Fitting a minibinder to sulfopyruvate decarboxylase

The binder covers a largely helical surface of sulfopyruvate decarboxylase, where leucines and isoleucine mingle with serines, exposed backbone and scattered charges. It is a 72-residue minibinder that meets this surface mainly through its second and third helices.

Target sequence: MKRSETIETVVDALKGNELIVSANGMISRELHATKDSPNNFYMLGSMGLASSIGLGLALSHPNKTIVILDGDGNILMKLGSLATIGNLGPKNLIHIILDNECHDSTGGQPTVSNTTKLEKTAEAAGYKHVKRAKDMVTLKESVTQLLDSTGPSLVLVKTERGGKVPPRVAYEPETITRRFAASV

Starting binder: SFKERILALIEKAREKGKFSLVALLADLLEAFQDEIEASGGKGAEVIDELFDPILTGMENNKEFRRLFDKSN

Backbone model:
């Protein structure tokens, strides 16, 4: 699936009141281009830490649904986060990994995701539901089901490398943070 | 300050052997520092508006307090 199709399909399946934490770079740029919202936290840096912020939000706001839009490169930098999330057991967390098997932000260096099965790693770590999607119909069905399920949940989405580069997120950093903080 | 609060929580979690909580709290401290740096050093007010309420929400969550207070 393209990155744009993946993010559009996820957003279309959501109810609109979820908090979304998006990994820095292309994922945040694509989310902003698809459907900007005060409920979106576009990370500026913190490679590998989107899931940790999402976990903190899930524990601090148990009545909200927290969606993490993550990259395989990001989670592989902090792979231990899967164990932390699985152990702490947030019921309201949906972790979506866009897996294109490379680091676009590091000059295209290959990740180990072609040999490390991230969805199986998450299942072993204690995630309650683990799904795999490679087309829009399966992805939409998975997200819809997981919105009604007890997490932590993970969807691994096989995505294509490259694609059109979305515009930069035009907000000042403090504007992104202040909008998001007011919405939580 | 957020940094003082989170360092105190890390110490308490470590003393109680709650290593998954230590890992989360350490990651939140790292994310706090990294987001400031990536923003060009724009300030404590950004931090208070996002990260401080996360700590407050976690501390007010009864399930989180059980994780903190439970033996092992």
């Amino acid at each position: 699936m393209k990155r744009s199709e993946t993010i559009e399909t996820v957003v279309d399946a959501l109810k609109g009141n979820e908090l979304i934490v998006s990994a820095n770079g292309m994922i945040s740029r694509e989310l902003h281009a698809t459907k900007d919202s005060p409920n979106n936290f576009y990370m500026l840096g913190s490679m590998g830490l989107a899931s940790s912020i999402g976990l903190g939000l899930a524990l601090s706001h148990p009545n909200k649904t927290i969606v993490i839009l993550d990259g395989d490169g990001n989670i592989l930098m902090k792979l231990g986060s899967l164990a932390t999330i699985g152990n702490l057991g947030p019921k309201n967390l949906i972790h979506i990994i866009l897996d294109n098997e490379c680091h676009d932000s590091t000059g295209g260096q290959p990740t180990v995701s072609n040999t490390t099965k991230l969805e199986k790693t998450a299942e072993a770590a204690g995630y309650k539901h683990v799904k795999r999607a490679k087309d829009m119909v399966t992805l939409k069905e998975s997200v819809t089901q997981l919105l009604d399920s007890t997490g932590p949940s993970l969807v691994l989405v096989k995505t294509e490398r490259g694609g059109k580069v979305p515009p930069r997120v035009a907000y000042e950093p403090e504007t992104i943070t202040r909008r998001f903080a007011a919405s939580v | 300050s957020f940094k003082e609060r989170i360092l105190a929580l890390i110490e308490k979690a470590r003393e109680k052997g709650k290593f998954s909580l230590v890992a989360l709290l350490a990651d939140l401290l790292e994310a706090f520092q990294d987001e400031i740096e990536a923003s060009g050093g724009k300030g404590a007010e950004v931090i208070d508006e996002l990260f401080d309420p996360i700590l407050t929400g976690m501390e007010n969550n009864k399930e989180f307090r059980r994780l903190f207070d439970k033996s092992n």

Every structure and every change in binding here comes from computation, not experiment. Each mutant is compared with the reference, the best design so far. Swaps are always in the binder.

What happens when L21→Q, A31→V, L50→V and M58→K come together? On the target, the old residues respectively touch L88; L49 and I53; F41, T177 and F180; and G56, L59 and S60.

Prediction: The modelled interaction gets much weaker. Binder Q21 and V31 keep their partners, but V50 reaches only target T177, and K58 finds no steady contact. Lost hydrophobic packing is a likely cause, though no swap is isolated.

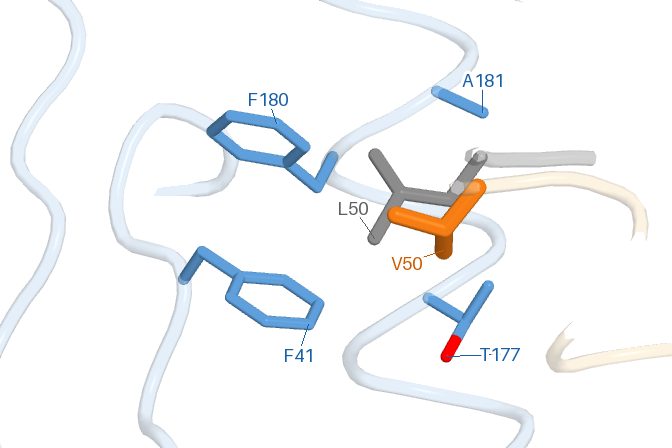
L50→V near target F41, T177 and F180, with the old side chain gray, the new one orange and target residues blue. Each close-up shows one of several predicted models, with close polar atoms joined by dashes; the discussion ignores those that don't recur across predictions.

What does N61→H do? This loop asparagine hydrogen-bonds to the backbone of target L59.

Prediction: The mutant scores level with the reference. Histidine rests against L59 without the hydrogen bond, which therefore looks replaceable.

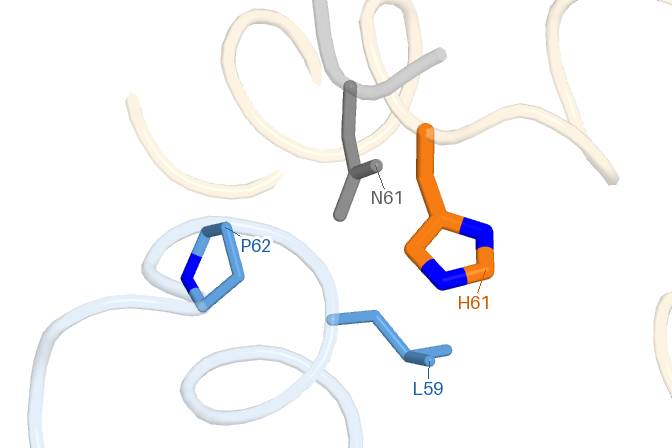
N61→H beside target L59 and P62.

And if S39→T accompanies N61→H? The serine, in helix 2, touches target P173.

Prediction: Predicted binding is essentially unchanged. Threonine keeps that contact and histidine again meets target L59, so the added methyl seems to offer little.

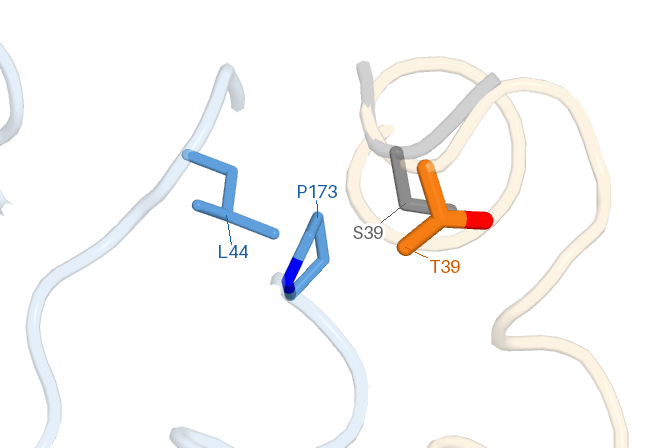
S39→T beside target L44 and P173.

How do S20→N and L50→P fare? Binder S20 hydrogen-bonds to target N87 and touches L88, while binder L50 lies against target F41, T177 and F180.

Prediction: Predicted affinity falls sharply. Asparagine keeps the hydrogen bond but loses L88, and proline loses F180. Neighboring helix 3 contacts also slip, suggesting that proline, which lacks a backbone NH, distorts the helix.

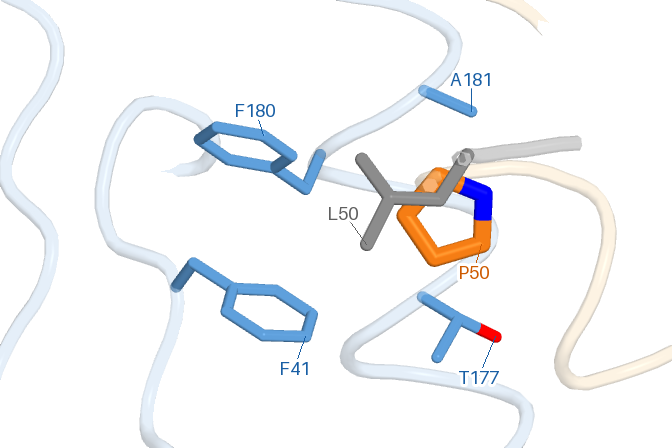
L50→P among target F41, T177, F180 and A181.

What about D34→E with K62→P? The aspartate touches target S46, while the lysine, in helix 4, has no steady partner.

Prediction: This mutant scores above the reference and replaces it, so both swaps carry forward. Glutamate still touches S46 and proline stays off the target, leaving the gain unexplained by contacts.

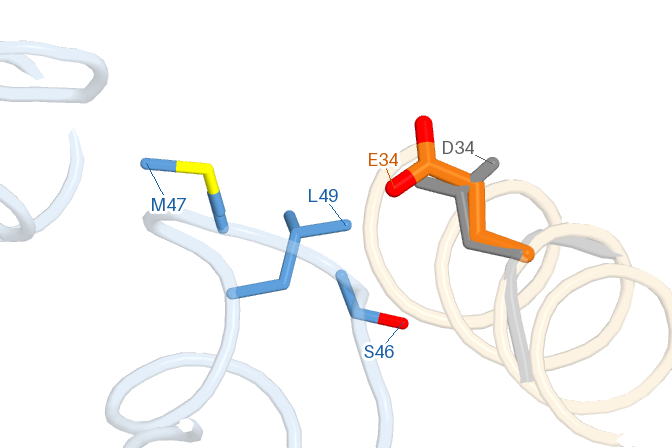
D34→E near target S46, M47 and L49.

How does the interface take S39→F and M58→V? The serine meets target P173, and the methionine lies on target L59 and S60.

Prediction: The modelled interaction holds steady. Phenylalanine spreads across target L44, P173 and E174, while the shorter valine only grazes its site. Gains and losses may cancel.

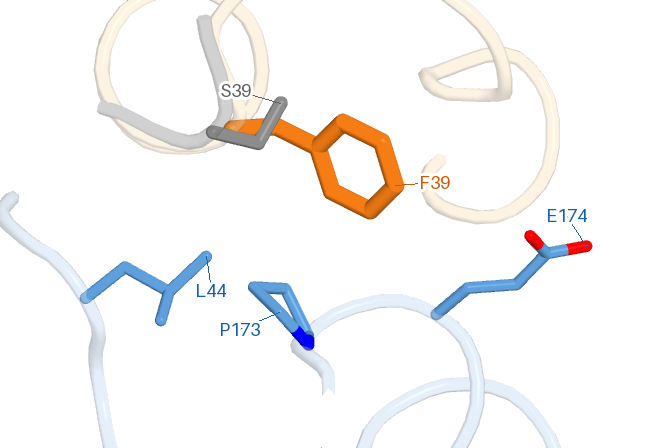
S39→F with target L44, P173 and E174.

What follows from L24→Y and L28→M in helix 2? Binder L24 sits against target L55 and L88, while binder L28 now only skims target S52, I53 and G56.

Prediction: Predicted affinity stays about the same. Tyrosine hydrogen-bonds to the backbone of target S52 and G56 and trades L88 for S52 and T84, while methionine touches S52. Binder S20 loses its hold on target N87 and L88, perhaps offsetting these additions.

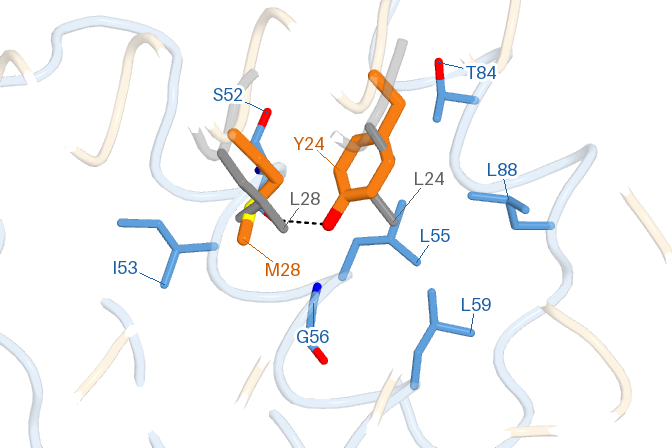
L24→Y and L28→M near target S52, L55, G56, T84 and L88.

Does E34→N matter? The glutamate rests on target S46.

Prediction: Little change in affinity is expected. Asparagine makes the same contact, so a negative charge appears unnecessary here.

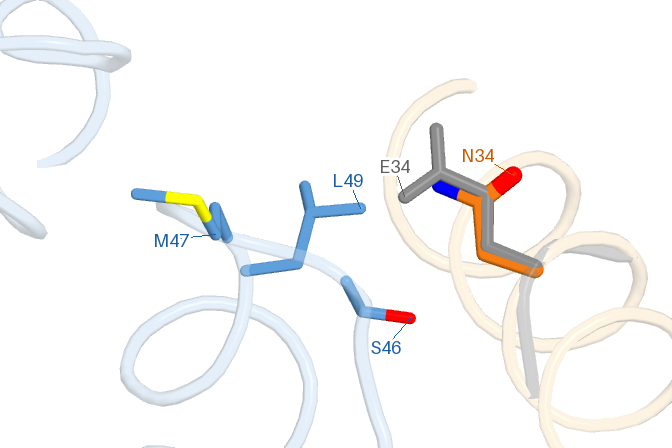
E34→N near target S46, M47 and L49.

What is the effect of E35→A with E49→R? Binder E35 touches target M43 and L44 and hydrogen-bonds to S46 and the backbone of L44 and G45. Binder E49 forms a salt bridge with target R178.

Prediction: The mutant scores about even with the reference. Alanine merely brushes target L44, and arginine only grazes target A181. The contacts do not explain why losing these polar links costs so little.

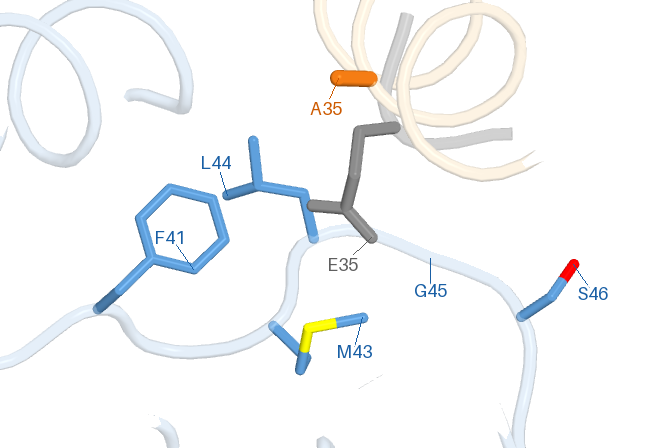
E35→A beside target M43, L44, G45 and S46.

What does L21→R bring? The leucine, in helix 2, leans on target L88.

Prediction: Predicted binding barely moves. Arginine also touches L88, its long carbon stem plausibly standing in for leucine.

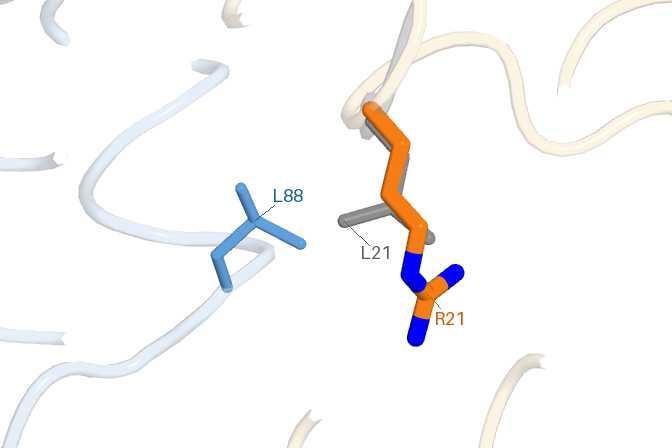
L21→R beside target L88.

What if helix 2 takes L24→I, D27→I, L28→P and A31→H? Binder L24 touches target L55 and L88, and binder L28 is only loosely engaged. Binder D27 lies on target L49, hydrogen-bonds to S52 and pairs with K78. Binder A31 meets target L49 and I53, and its backbone bonds to S46.

Prediction: The mutant scores far below the reference. It cannot be placed reliably on the target, so its contacts are unknown. A mid-helix proline, a bulky histidine and the lost charge could each contribute.

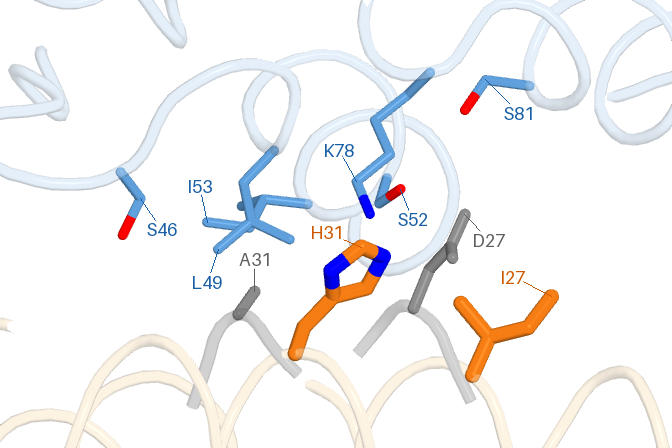
A31→H and D27→I near target S46, L49, S52, I53 and K78.

What does D27→I do alone? The aspartate combines packing on target L49 and S52 with a hydrogen bond to S52 and a salt bridge to K78.

Prediction: This swap is expected to reduce affinity greatly. Isoleucine keeps the packing but can make neither polar link, and binder S20 and L21 lose contact with target L88. The aspartate probably anchors helix 2.

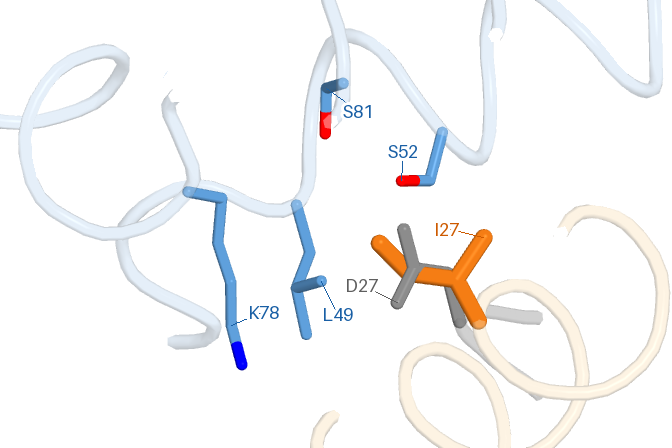
D27→I among target L49, S52, K78 and S81.

How about D27→E, A31→L, A38→E and S39→N? On the target, the old residues respectively engage L49, S52 and K78; S46, L49 and I53; L44; and P173.

Prediction: Predicted binding is reduced. Binder E27 keeps the bond to target S52 but misses K78 despite its charge, hinting that length matters. Binder L31 loses the backbone bond to target S46, E38 and N39 hardly reach the target, and binder E35 leaves target M43 and L44. The blame may be shared.

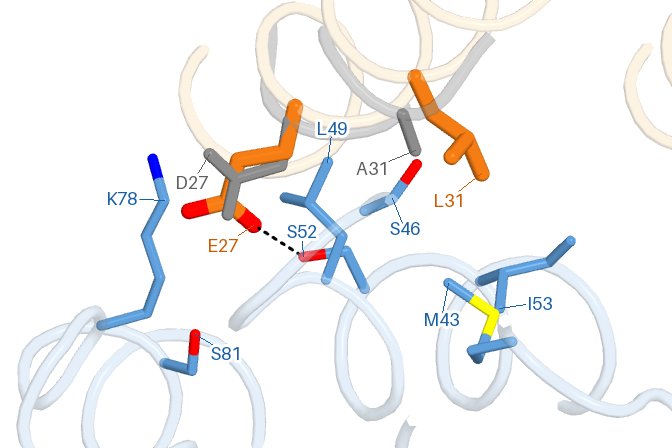
D27→E and A31→L near target S46, L49, S52, I53 and K78.

Does E30→Q make a difference? This glutamate touches target L49 and also forms a salt bridge with target K78.

Prediction: The modelled interaction is about as strong as before. Glutamine keeps the packing and gives up the bridge, which seems dispensable while binder D27 is present.

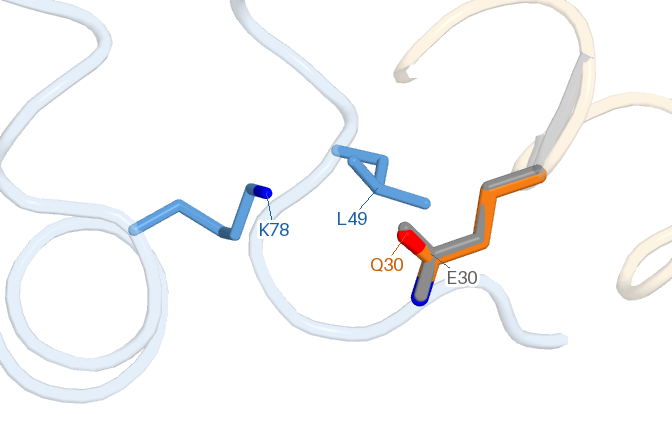
E30→Q beside target L49 and K78.

What comes of D27→Y with E49→R? The aspartate bonds to target S52 and K78, and the glutamate pairs with target R178.

Prediction: The modelled interaction gets weaker. Tyrosine lies against target L49, S52 and K78 without the polar links, and arginine puts a positive charge near R178. Since E49→R was tolerated in another mutant, losing D27 is the likelier cause, though repulsion may add to it.

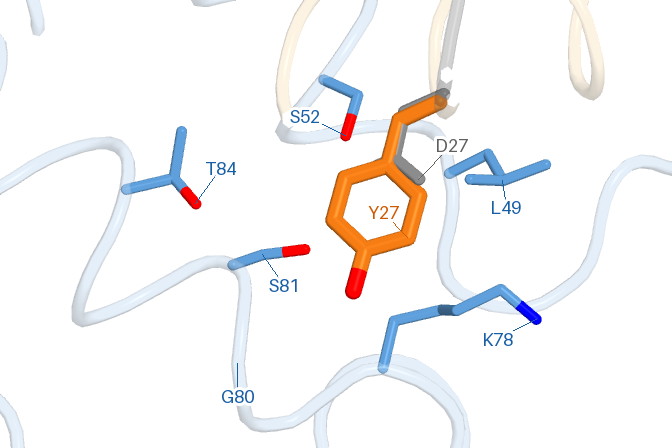
D27→Y near target L49, S52, K78 and T84.

What does I47→L change? This helix 3 isoleucine touches target T177.

Prediction: Predicted affinity rises, and the swap joins the reference. Leucine keeps the same partner, while binder E35 adds packing on target S46. The contacts say little about why, but leucine generally suits helices better than β-branched isoleucine.

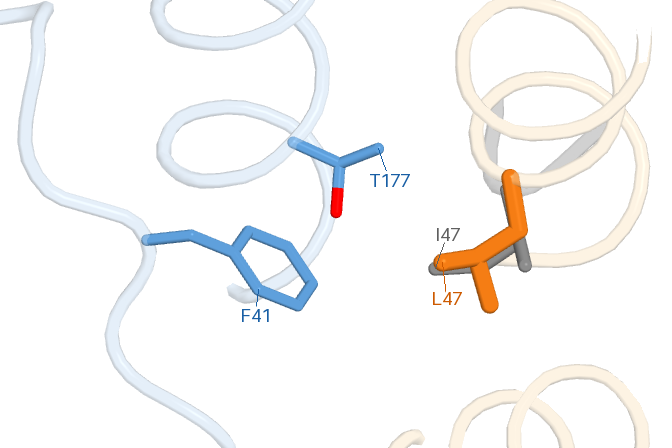
I47→L near target F41 and T177.

How do A8→P, L24→I, V46→A and D69→N work together? Binder A8 and D69, in helices 1 and 4, have no steady target contact. Binder L24 touches target L55 and L88, and binder V46 touches target E174, T177 and R178.

Prediction: Predicted binding is improved, and all these swaps are kept. Isoleucine adds target S52, alanine retains valine's partners, and binder P8 and N69 stay off the interface. Binder E45 gains a salt bridge with target R178, and binder L28 and I54 gain packing, although binder E63 and L67 lose target K91 and L88. The helices may seat more closely, but no single swap can take the credit.

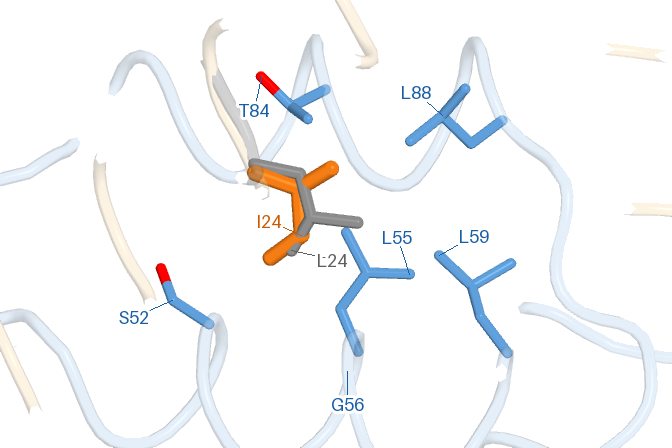
L24→I near target S52, L55 and L88.

That mutant is the best design overall. It carries A8→P, L24→I, D34→E, V46→A, I47→L, K62→P and D69→N, and it scores far above the start, with a confidently modelled interface.

Final binder: SFKERILPLIEKAREKGKFSLVAILADLLEAFQEEIEASGGKGAEALDELFDPILTGMENNPEFRRLFNKSN

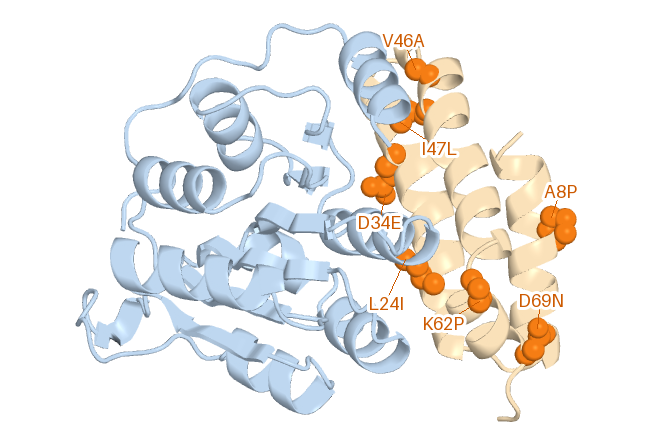
The final complex, with the target pale blue, the binder pale orange and side chains that differ from the start as orange spheres.

What does this target want? The predictions most clearly favor aspartate at binder position 27, reaching both target S52 and K78. They also favor leucine at binder 47 against target T177 and, less certainly, leucine at 50 against target F41 and F180 and a small alanine at 31 against target L49 and I53. Hydrophobic side chains at binder 24, 51, 54 and 58 cover the target helix around I53, L55 and L57 in the best design.

Binder positions 21, 30, 34, 39 and 61 appear more forgiving, and even the hydrogen bonds of binder E35 seem negotiable. The predictions argue against replacing binder D27, shrinking L50, enlarging A31 or putting proline within helices 2 and 3, though only the first of these is tested by a swap on its own.